# An antibody Fv against an Imm42 family immunity protein

The surface this antibody covers is mostly helical, with a short strand and a few loops alongside. It mixes charged side chains with hydrophobic patches and glycines that leave the backbone exposed. It belongs to an Imm42 family immunity protein from Burkholderiaceae.

Target sequence: MIFGDPNLFSVWFDPVELWSTNSIKNGCLSYVIGGKFISTAKSTIGADITQMSALECLRRDIGDGGIFDLPVREAYKVLCDRAFPSVDSGANCSERTYLVSVGSLLDDGHNIFLLNSESKSKLICGCDGDSGESVFELILDNGVVESVIRGSIDGWGAFMRMIKNI

Starting antibody: VH: EVKLVESGGGLVKPGGSLKLSCAASGFTLGYSTISWVRQTADKRLEWVASIYSQSLLEYSGSVKGRFTISRDIARNILYLQMSSLRSEDTAMYYCARRDGIIPGFAYWGQGTLVTVSA VL: DVVVTQTPLSLPVSLGDQASISCRSSQSLDEDFFPSYLEWYLQKPGQSPKLLIYKASNRASGVPDRFSGSGSGTDFTLKISRVEAEDLGVYYCFQIDIWSITFGGGTKLEIK

Computed backbone of the complex, before any changes:
Amino acid sequence: MIFGDPNLFSVWFDPVELWSTNSIKNGCLSYVIGGKFISTAKSTIGADITQMSALECLRRDIGDGGIFDLPVREAYKVLCDRAFPSVDSGANCSERTYLVSVGSLLDDGHNIFLLNSESKSKLICGCDGDSGESVFELILDNGVVESVIRGSIDGWGAFMRMIKNI
Amino acid sequence: EVKLVESGGGLVKPGGSLKLSCAASGFTLGYSTISWVRQTADKRLEWVASIYSQSLLEYSGSVKGRFTISRDIARNILYLQMSSLRSEDTAMYYCARRDGIIPGFAYWGQGTLVTVSA
Amino acid sequence: DVVVTQTPLSLPVSLGDQASISCRSSQSLDEDFFPSYLEWYLQKPGQSPKLLIYKASNRASGVPDRFSGSGSGTDFTLKISRVEAEDLGVYYCFQIDIWSITFGGGTKLEIK
């Protein structure tokens, strides 16, 4: 099941029946960003949906944290340092306001952030264990990412209702 | 500005067919959940159908097998093809959109009236 | 089949009164597993429905703070602290979860 535009931003749920029970659907979850697949095969999809529904971008306008215009690798490092402070940093809490990676994607090391300026939005994407060489960004219209995420949550609910009627 | 405009309602005999349209502007249909909701003369509201993606469509039990929801993304139009119409299908048909930031039908059209009468 | 029942069907009030509308589901809304949505809508005469409350207690944009939603499980309530003339119309609750998609029967708020 694909929600949104894979050339911009889309969410792909791919439940695998052999990995699943009647109530627990396991499978693949992907964000497809500018035609690039950012995927995990370790998704308990209902659990990831629950985390997606709690994303800060679905609760309020998150803004851009003053870093929208930074070079992408600098912005990515700032966002990661805020979201995942080192044990030795002395940070008193993490800041994950801009994080849009859910648990299973995040567990596979995919760090995906959303920044909302007044005119445009930006996705910033990277992976743990990477020296920063694969970090990329995509500029989008405001509200596209949030609408696609909300649409995918609603669609999963529909899929679950349809399964119950079989 | 998000705007939804329904059209295609009218008078139809039982067993007949009718195709409703919902012209959308101010957003792209491919990103949002869009639904048909109807209101009968007694003012009761009933969810009719939703489109989540081209491969994921959902229908209420009262219309399943008789109605088809579809969309034309290029023209930004949602459709409801109604067949085997019954008197209980008589209603005002609304097109409604769930917002990406808040759950709920934040945007509604004005409605188009369908009357099924012998 | 999930049944959603609103009470009262008609609620006559004087302007400035407090009003309370109940919405009950025949099955508990599961708030722990998947996002369960309990929403409230107002339809004024000659208009389309308008969203008032989402997720049982959150006011939609532009909704005055005299409107409040509460409840969980099977029982939900919409309260209007001081009814104004613009609040008159028919109120609907709406329930959506992994089990069902259902509107309540409506409550007409009208002047005594």

All structures and binding effects here are model predictions, and none is an experimental finding. Numbering runs sequentially along each chain instead of following an antibody scheme. Antibody residues carry VH or VL, and residues without a prefix are the target's. Each variant is built on and compared with the reference, the leading design at that point, beginning with the starting antibody.

Variant 1. The swaps are VH Y52R and VH I101K. The tyrosine, in CDR-H2, lies against D154, G155 and A158 and hydrogen bonds to R161, while the CDR-H3 isoleucine touches E146. The variant is a much poorer predicted binder. It has no reliable pose, so its contacts are unknown. Losing the ring may matter, as may adding positive charge near the target's arginines.

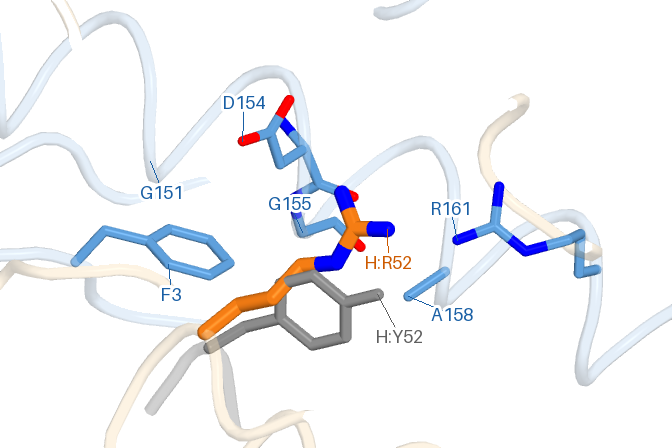
VH Y52R overlaid on the reference pose near D154, G155, A158 and R161, with the old side chain gray, the new one orange and target residues blue. Here and below, any dashes link polar atoms that lie close in one sampled model; the description keeps to bonds found in a majority of the models.

Variant 2. VH Y52N replaces the same tyrosine, and VH D99G removes a CDR-H3 aspartate that only grazes R150. Again the result is a far poorer predicted binder, with no dependable placement. Asparagine probably cannot cover the helix as a ring does, though glycine could also loosen CDR-H3.

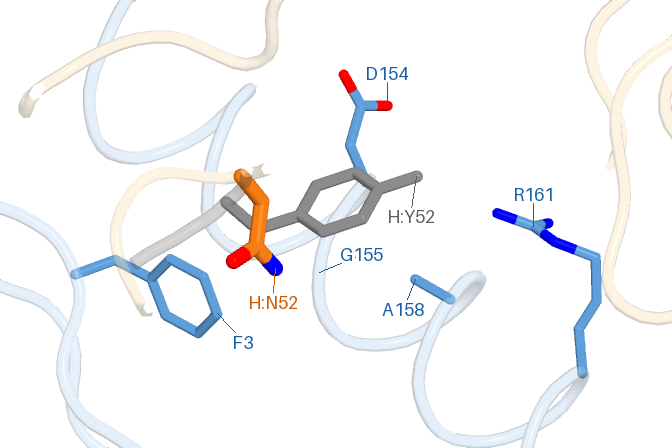
VH Y52N with D154, G155, A158 and R161.

Variant 3. VH E58K is paired with VL I96V. The CDR-H2 glutamate rests on A158 and forms a salt bridge with R161, which the CDR-L3 isoleucine merely brushes. This is a much poorer predicted binder, and its pose is uncertain. Turning an attraction to R161 into a repulsion is a plausible cause, but neither swap is tested alone.

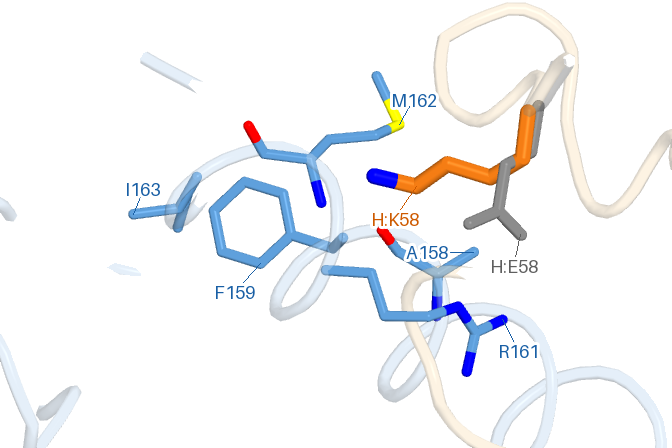
VH E58K overlaid on the reference pose near A158, R161 and M162.

Variant 4. VH I101V shortens the isoleucine that touches E146. The variant is neither a better nor a poorer predicted binder, and the reference stays. Valine only skims C57, L58 and R59, while VL P35 picks up I49. The E146 contact seems to contribute little.

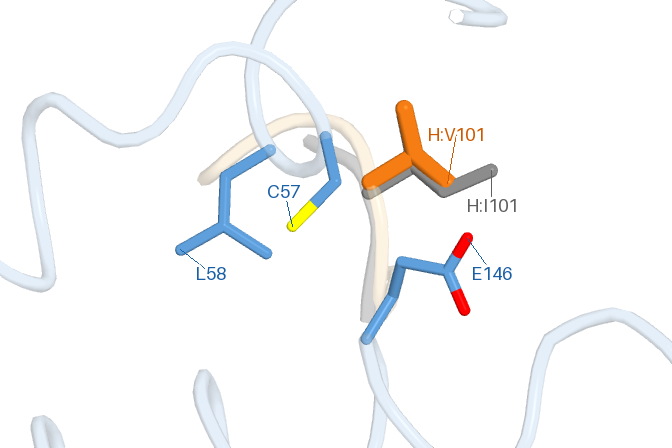
VH I101V with C57, L58 and E146.

Variant 5. VH Y52A strips the ring from beside G155, and VL I98Q replaces a CDR-L3 isoleucine lying against M160 and K164. Together they make a far poorer predicted binder with no trustworthy pose. Both give up hydrophobic packing, so either could be responsible.

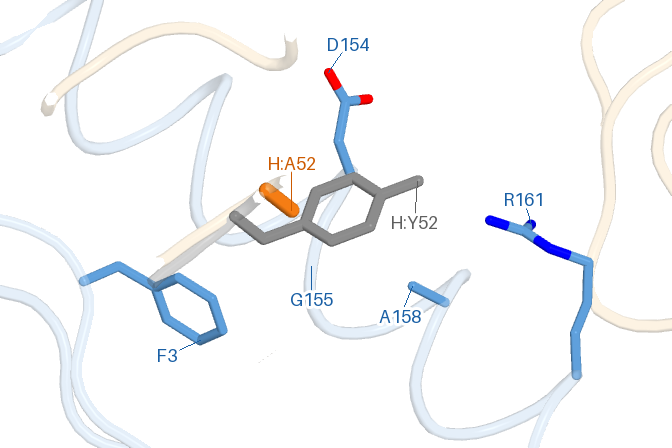
VH Y52A with D154, G155, A158 and R161.

Variant 6. VH E58S removes the salt-bridge partner of R161, and VL F34Y adds a hydroxyl to a CDR-L1 ring that meets I153, W156 and G157. The pair gives a much poorer predicted binder that cannot be placed with confidence. Serine is short and uncharged, and the hydroxyl needs room, but this variant cannot separate the two effects.

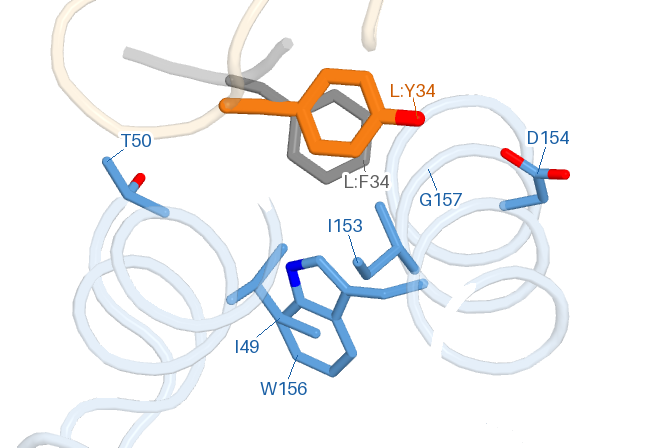
VL F34Y with I49, I153, W156 and G157.

Variant 7. The swaps are VH L56F and VL I101W. The CDR-H2 leucine sits among M1, F3, G155 and M162, and the CDR-L3 isoleucine leans on R161. This one is a poorer predicted binder. Phenylalanine trades M162 for A158 and F159, and tryptophan stays on R161. Although VL F33 gains T44, VH Y52 loses its hydrogen bond and VL F34 leaves I153, suggesting that the added bulk displaces neighbours.

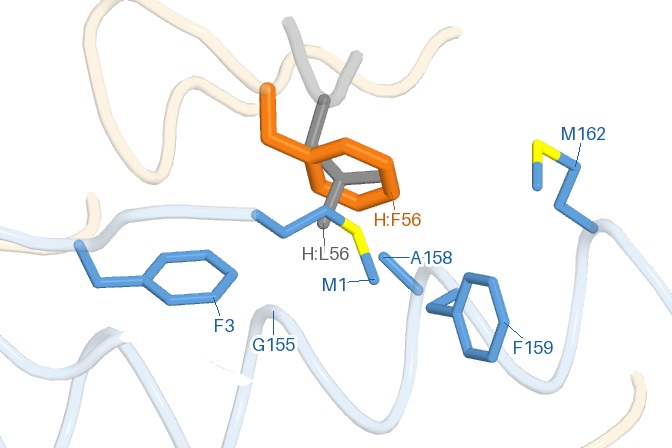
VH L56F with M1, F3, A158, F159 and M162.

Variant 8. VL F34Y now comes alone, at the ring touching I153, W156 and G157. As a predicted binder it is level with the reference, which stays. Tyrosine keeps those contacts, adds I49 and hydrogen bonds to the I153 backbone, while VL F33 reaches I24 and T44. The extra contacts bring no clear gain, but the swap is tolerated, which points to VH E58S as the likely problem in variant 6.

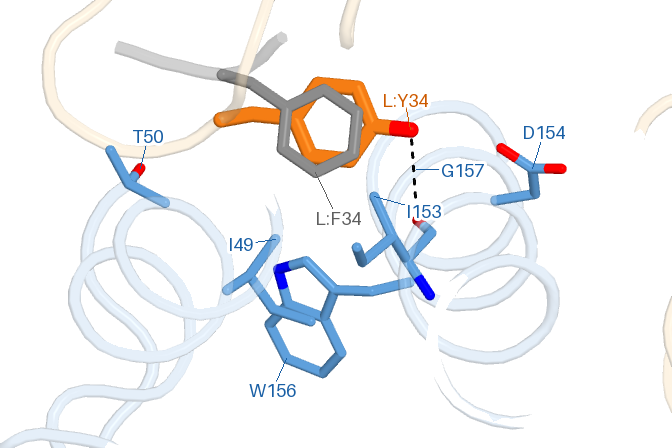
VL F34Y with I49, T50, I153, W156 and G157.

Variant 9. VH L56D replaces the leucine among M1, F3 and M162, and VH R98N replaces a CDR-H3 arginine salt-bridged to D154. The variant is a far poorer predicted binder, without a reliable pose. Burying a carboxylate in a hydrophobic patch is usually costly, though the lost charge pair may contribute.

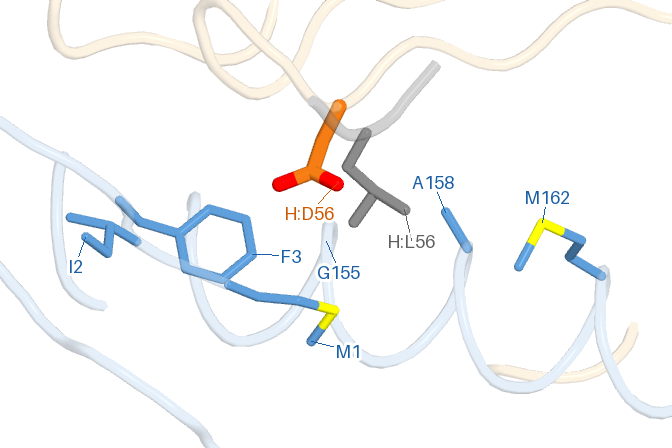
VH L56D with M1, F3, G155 and M162.

Variant 10. VH G30R changes a CDR-H1 glycine with no lasting target contact, and VH Y52D changes the tyrosine over D154, G155 and A158. A much poorer predicted binder results, again with an unresolved pose. Aspartate might repel D154, but the missing ring is what all the VH Y52 variants so far share.

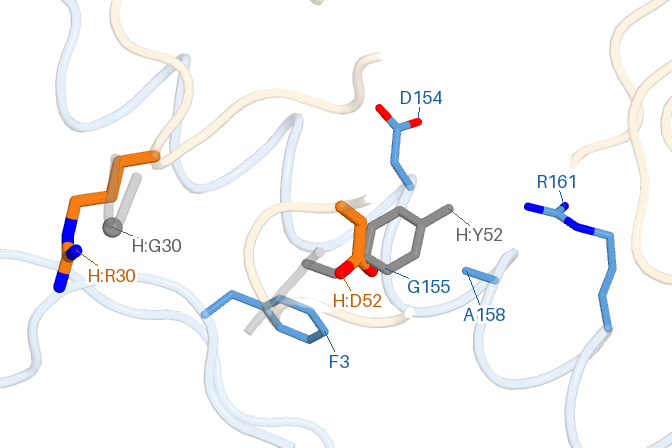
VH Y52D and VH G30R, with D154, G155, A158 and R161.

Variant 11. VH P103S replaces a CDR-H3 proline that rests on R150. This is a better predicted binder and becomes the reference. Serine still touches R150. Elsewhere, VH E58 gains M162 and VL P35 gains I49, while VL F34 loses I153. Freeing the backbone from proline's constraint may let the antibody settle differently.

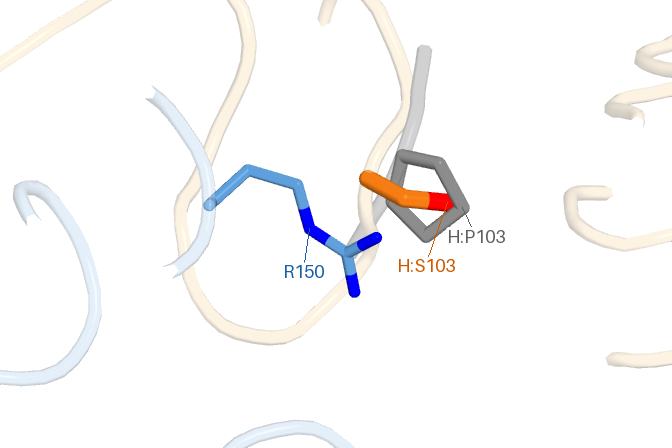
VH P103S with R150.

Variant 12. VH G100F is combined with VL F34V. The CDR-H3 glycine lightly touches L58, E146, S147 and R150, and the VL phenylalanine now rests on G157. The combination is a better predicted binder, and both swaps carry forward. VH F100 lies against G143, E146, S147 and R150, its backbone hydrogen bonding to R150, and VL V34 meets M160. VH I101 gains R59, and VL F33 forms a backbone hydrogen bond with W156. VH S103 leaves R150, and the VH R98 salt bridge disappears. The new ring plausibly fills empty space, but the credit belongs to the pair.

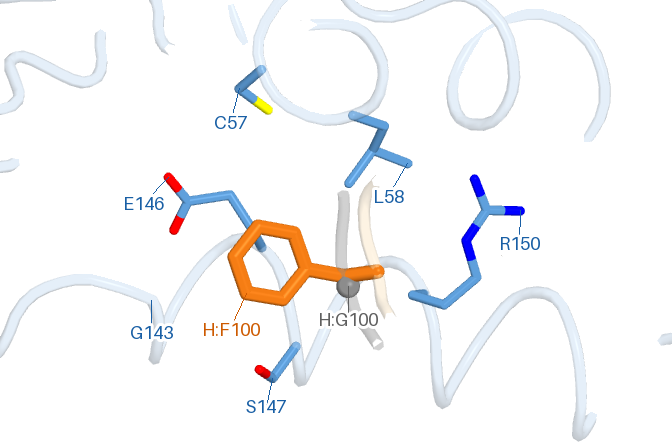
VH G100F with L58, G143, E146, S147 and R150.

Variant 13. VL D97L and VL S100P both alter CDR-L3, where the aspartate's backbone hydrogen bonds to R161 and the serine grazes it. They yield a much poorer predicted binder. Leucine hardly reaches R161, and proline makes no lasting contact. The backbone hydrogen bonds of VH F100 and VL F33 vanish, and VL I98 leaves M160, although the VH R98 salt bridge returns. A reshaped loop may be shifting the whole interface.

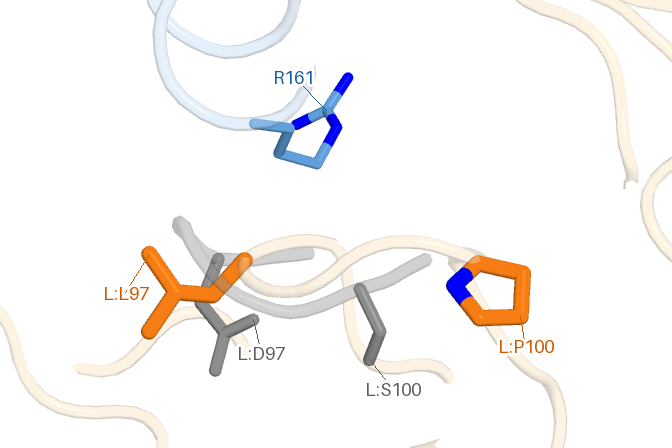
VL D97L and VL S100P with R161.

Variant 14. VL F33N replaces a CDR-L1 phenylalanine that touches G46 and hydrogen bonds through its backbone to W156. The outcome is a comparable predicted binder, so the reference is unchanged. Asparagine keeps G46 but loses the hydrogen bond. Neither the ring nor that bond appears essential.

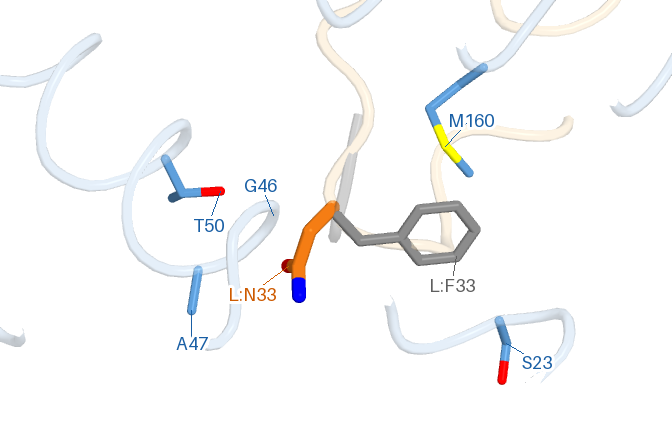
VL F33N with G46, A47 and T50.

Variant 15. VH Y52R returns, this time with VL D97S. The tyrosine covers D154, G155 and A158, and both old residues hydrogen bond to R161. The variant is a far poorer predicted binder with no dependable pose. Losing the ring remains a likely cause, and removing an acid near R161 could add to it.

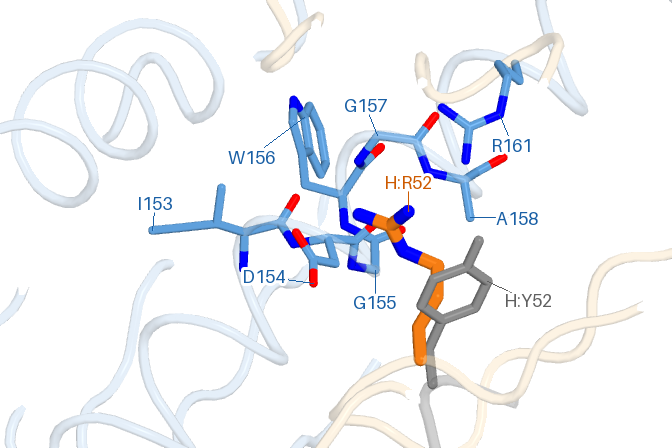
VH Y52R overlaid on the reference pose near D154, G155, A158 and R161.

Variant 16. VH I102S in CDR-H3 is paired with VL D32P in CDR-L1. Neither old residue has a persistent target contact. The pair makes a better predicted binder and becomes the reference. The new residues also stay off the target, but VH T33 now packs against D154 and VH S103 regains R150. Direct contacts do not explain the gain, which may come from altered loop shape.

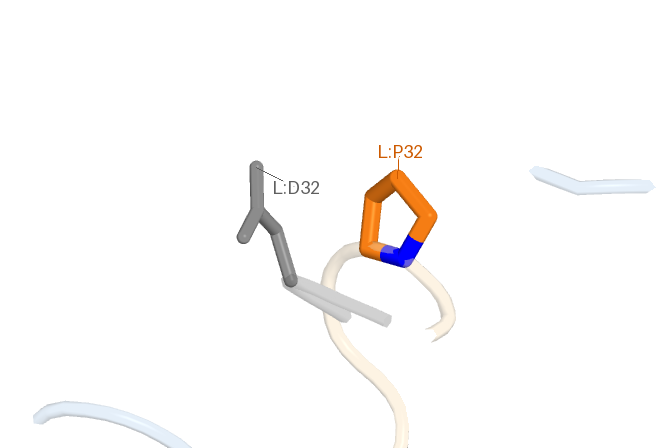
VL D32P, with no target residue close enough to be drawn.

Variant 16 is the best design overall, a far better predicted binder than the start, with a confidently modelled interface. It carries VH G100F, VH I102S, VH P103S, VL D32P and VL F34V.

Final antibody: VH: EVKLVESGGGLVKPGGSLKLSCAASGFTLGYSTISWVRQTADKRLEWVASIYSQSLLEYSGSVKGRFTISRDIARNILYLQMSSLRSEDTAMYYCARRDFISSGFAYWGQGTLVTVSA VL: DVVVTQTPLSLPVSLGDQASISCRSSQSLDEPFVPSYLEWYLQKPGQSPKLLIYKASNRASGVPDRFSGSGSGTDFTLKISRVEAEDLGVYYCFQIDIWSITFGGGTKLEIK

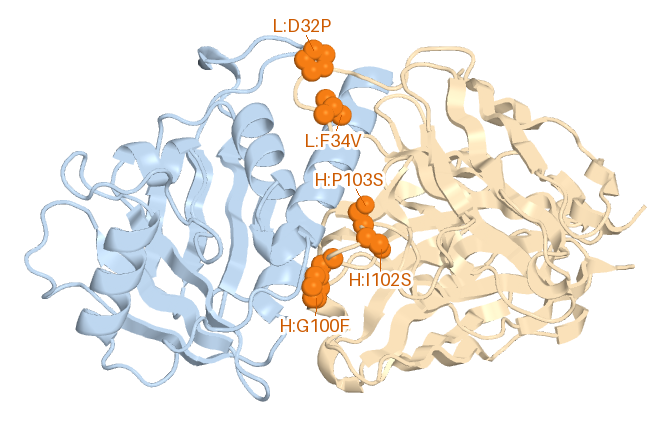
The final complex, with the target pale blue, the antibody pale orange and the changed side chains as orange spheres.

What does this target want? The predictions favor close coverage of the helix running from R150 to K164. That means a ring at VH 52 over D154, G155 and A158, an acid at VH 58 facing R161, and a medium-sized hydrophobic side chain at VH 56 against F3 and M162. They also favor the original CDR-L3, with VL D97 bonding to R161 and VL I98 on M160 and K164. These preferences are inferred from paired swaps.

In CDR-H3, the predictions favor serine over proline at VH 103, the one gain traced to a single swap. An aromatic at VH 100, beside E146, S147 and R150, is favored together with valine at VL 34. Serine at VH 102 and proline at VL 32 also help as a pair, from outside the interface. VH 101 and VL 33 tolerate the smaller residues tried, and the salt bridge to D154 looks dispensable.

The predictions argue against replacing the VH 52 ring, removing or reversing the charge at VH 58, putting an acid at VH 56, enlarging VH 56 and VL 101 together, or reworking CDR-L3 around R161.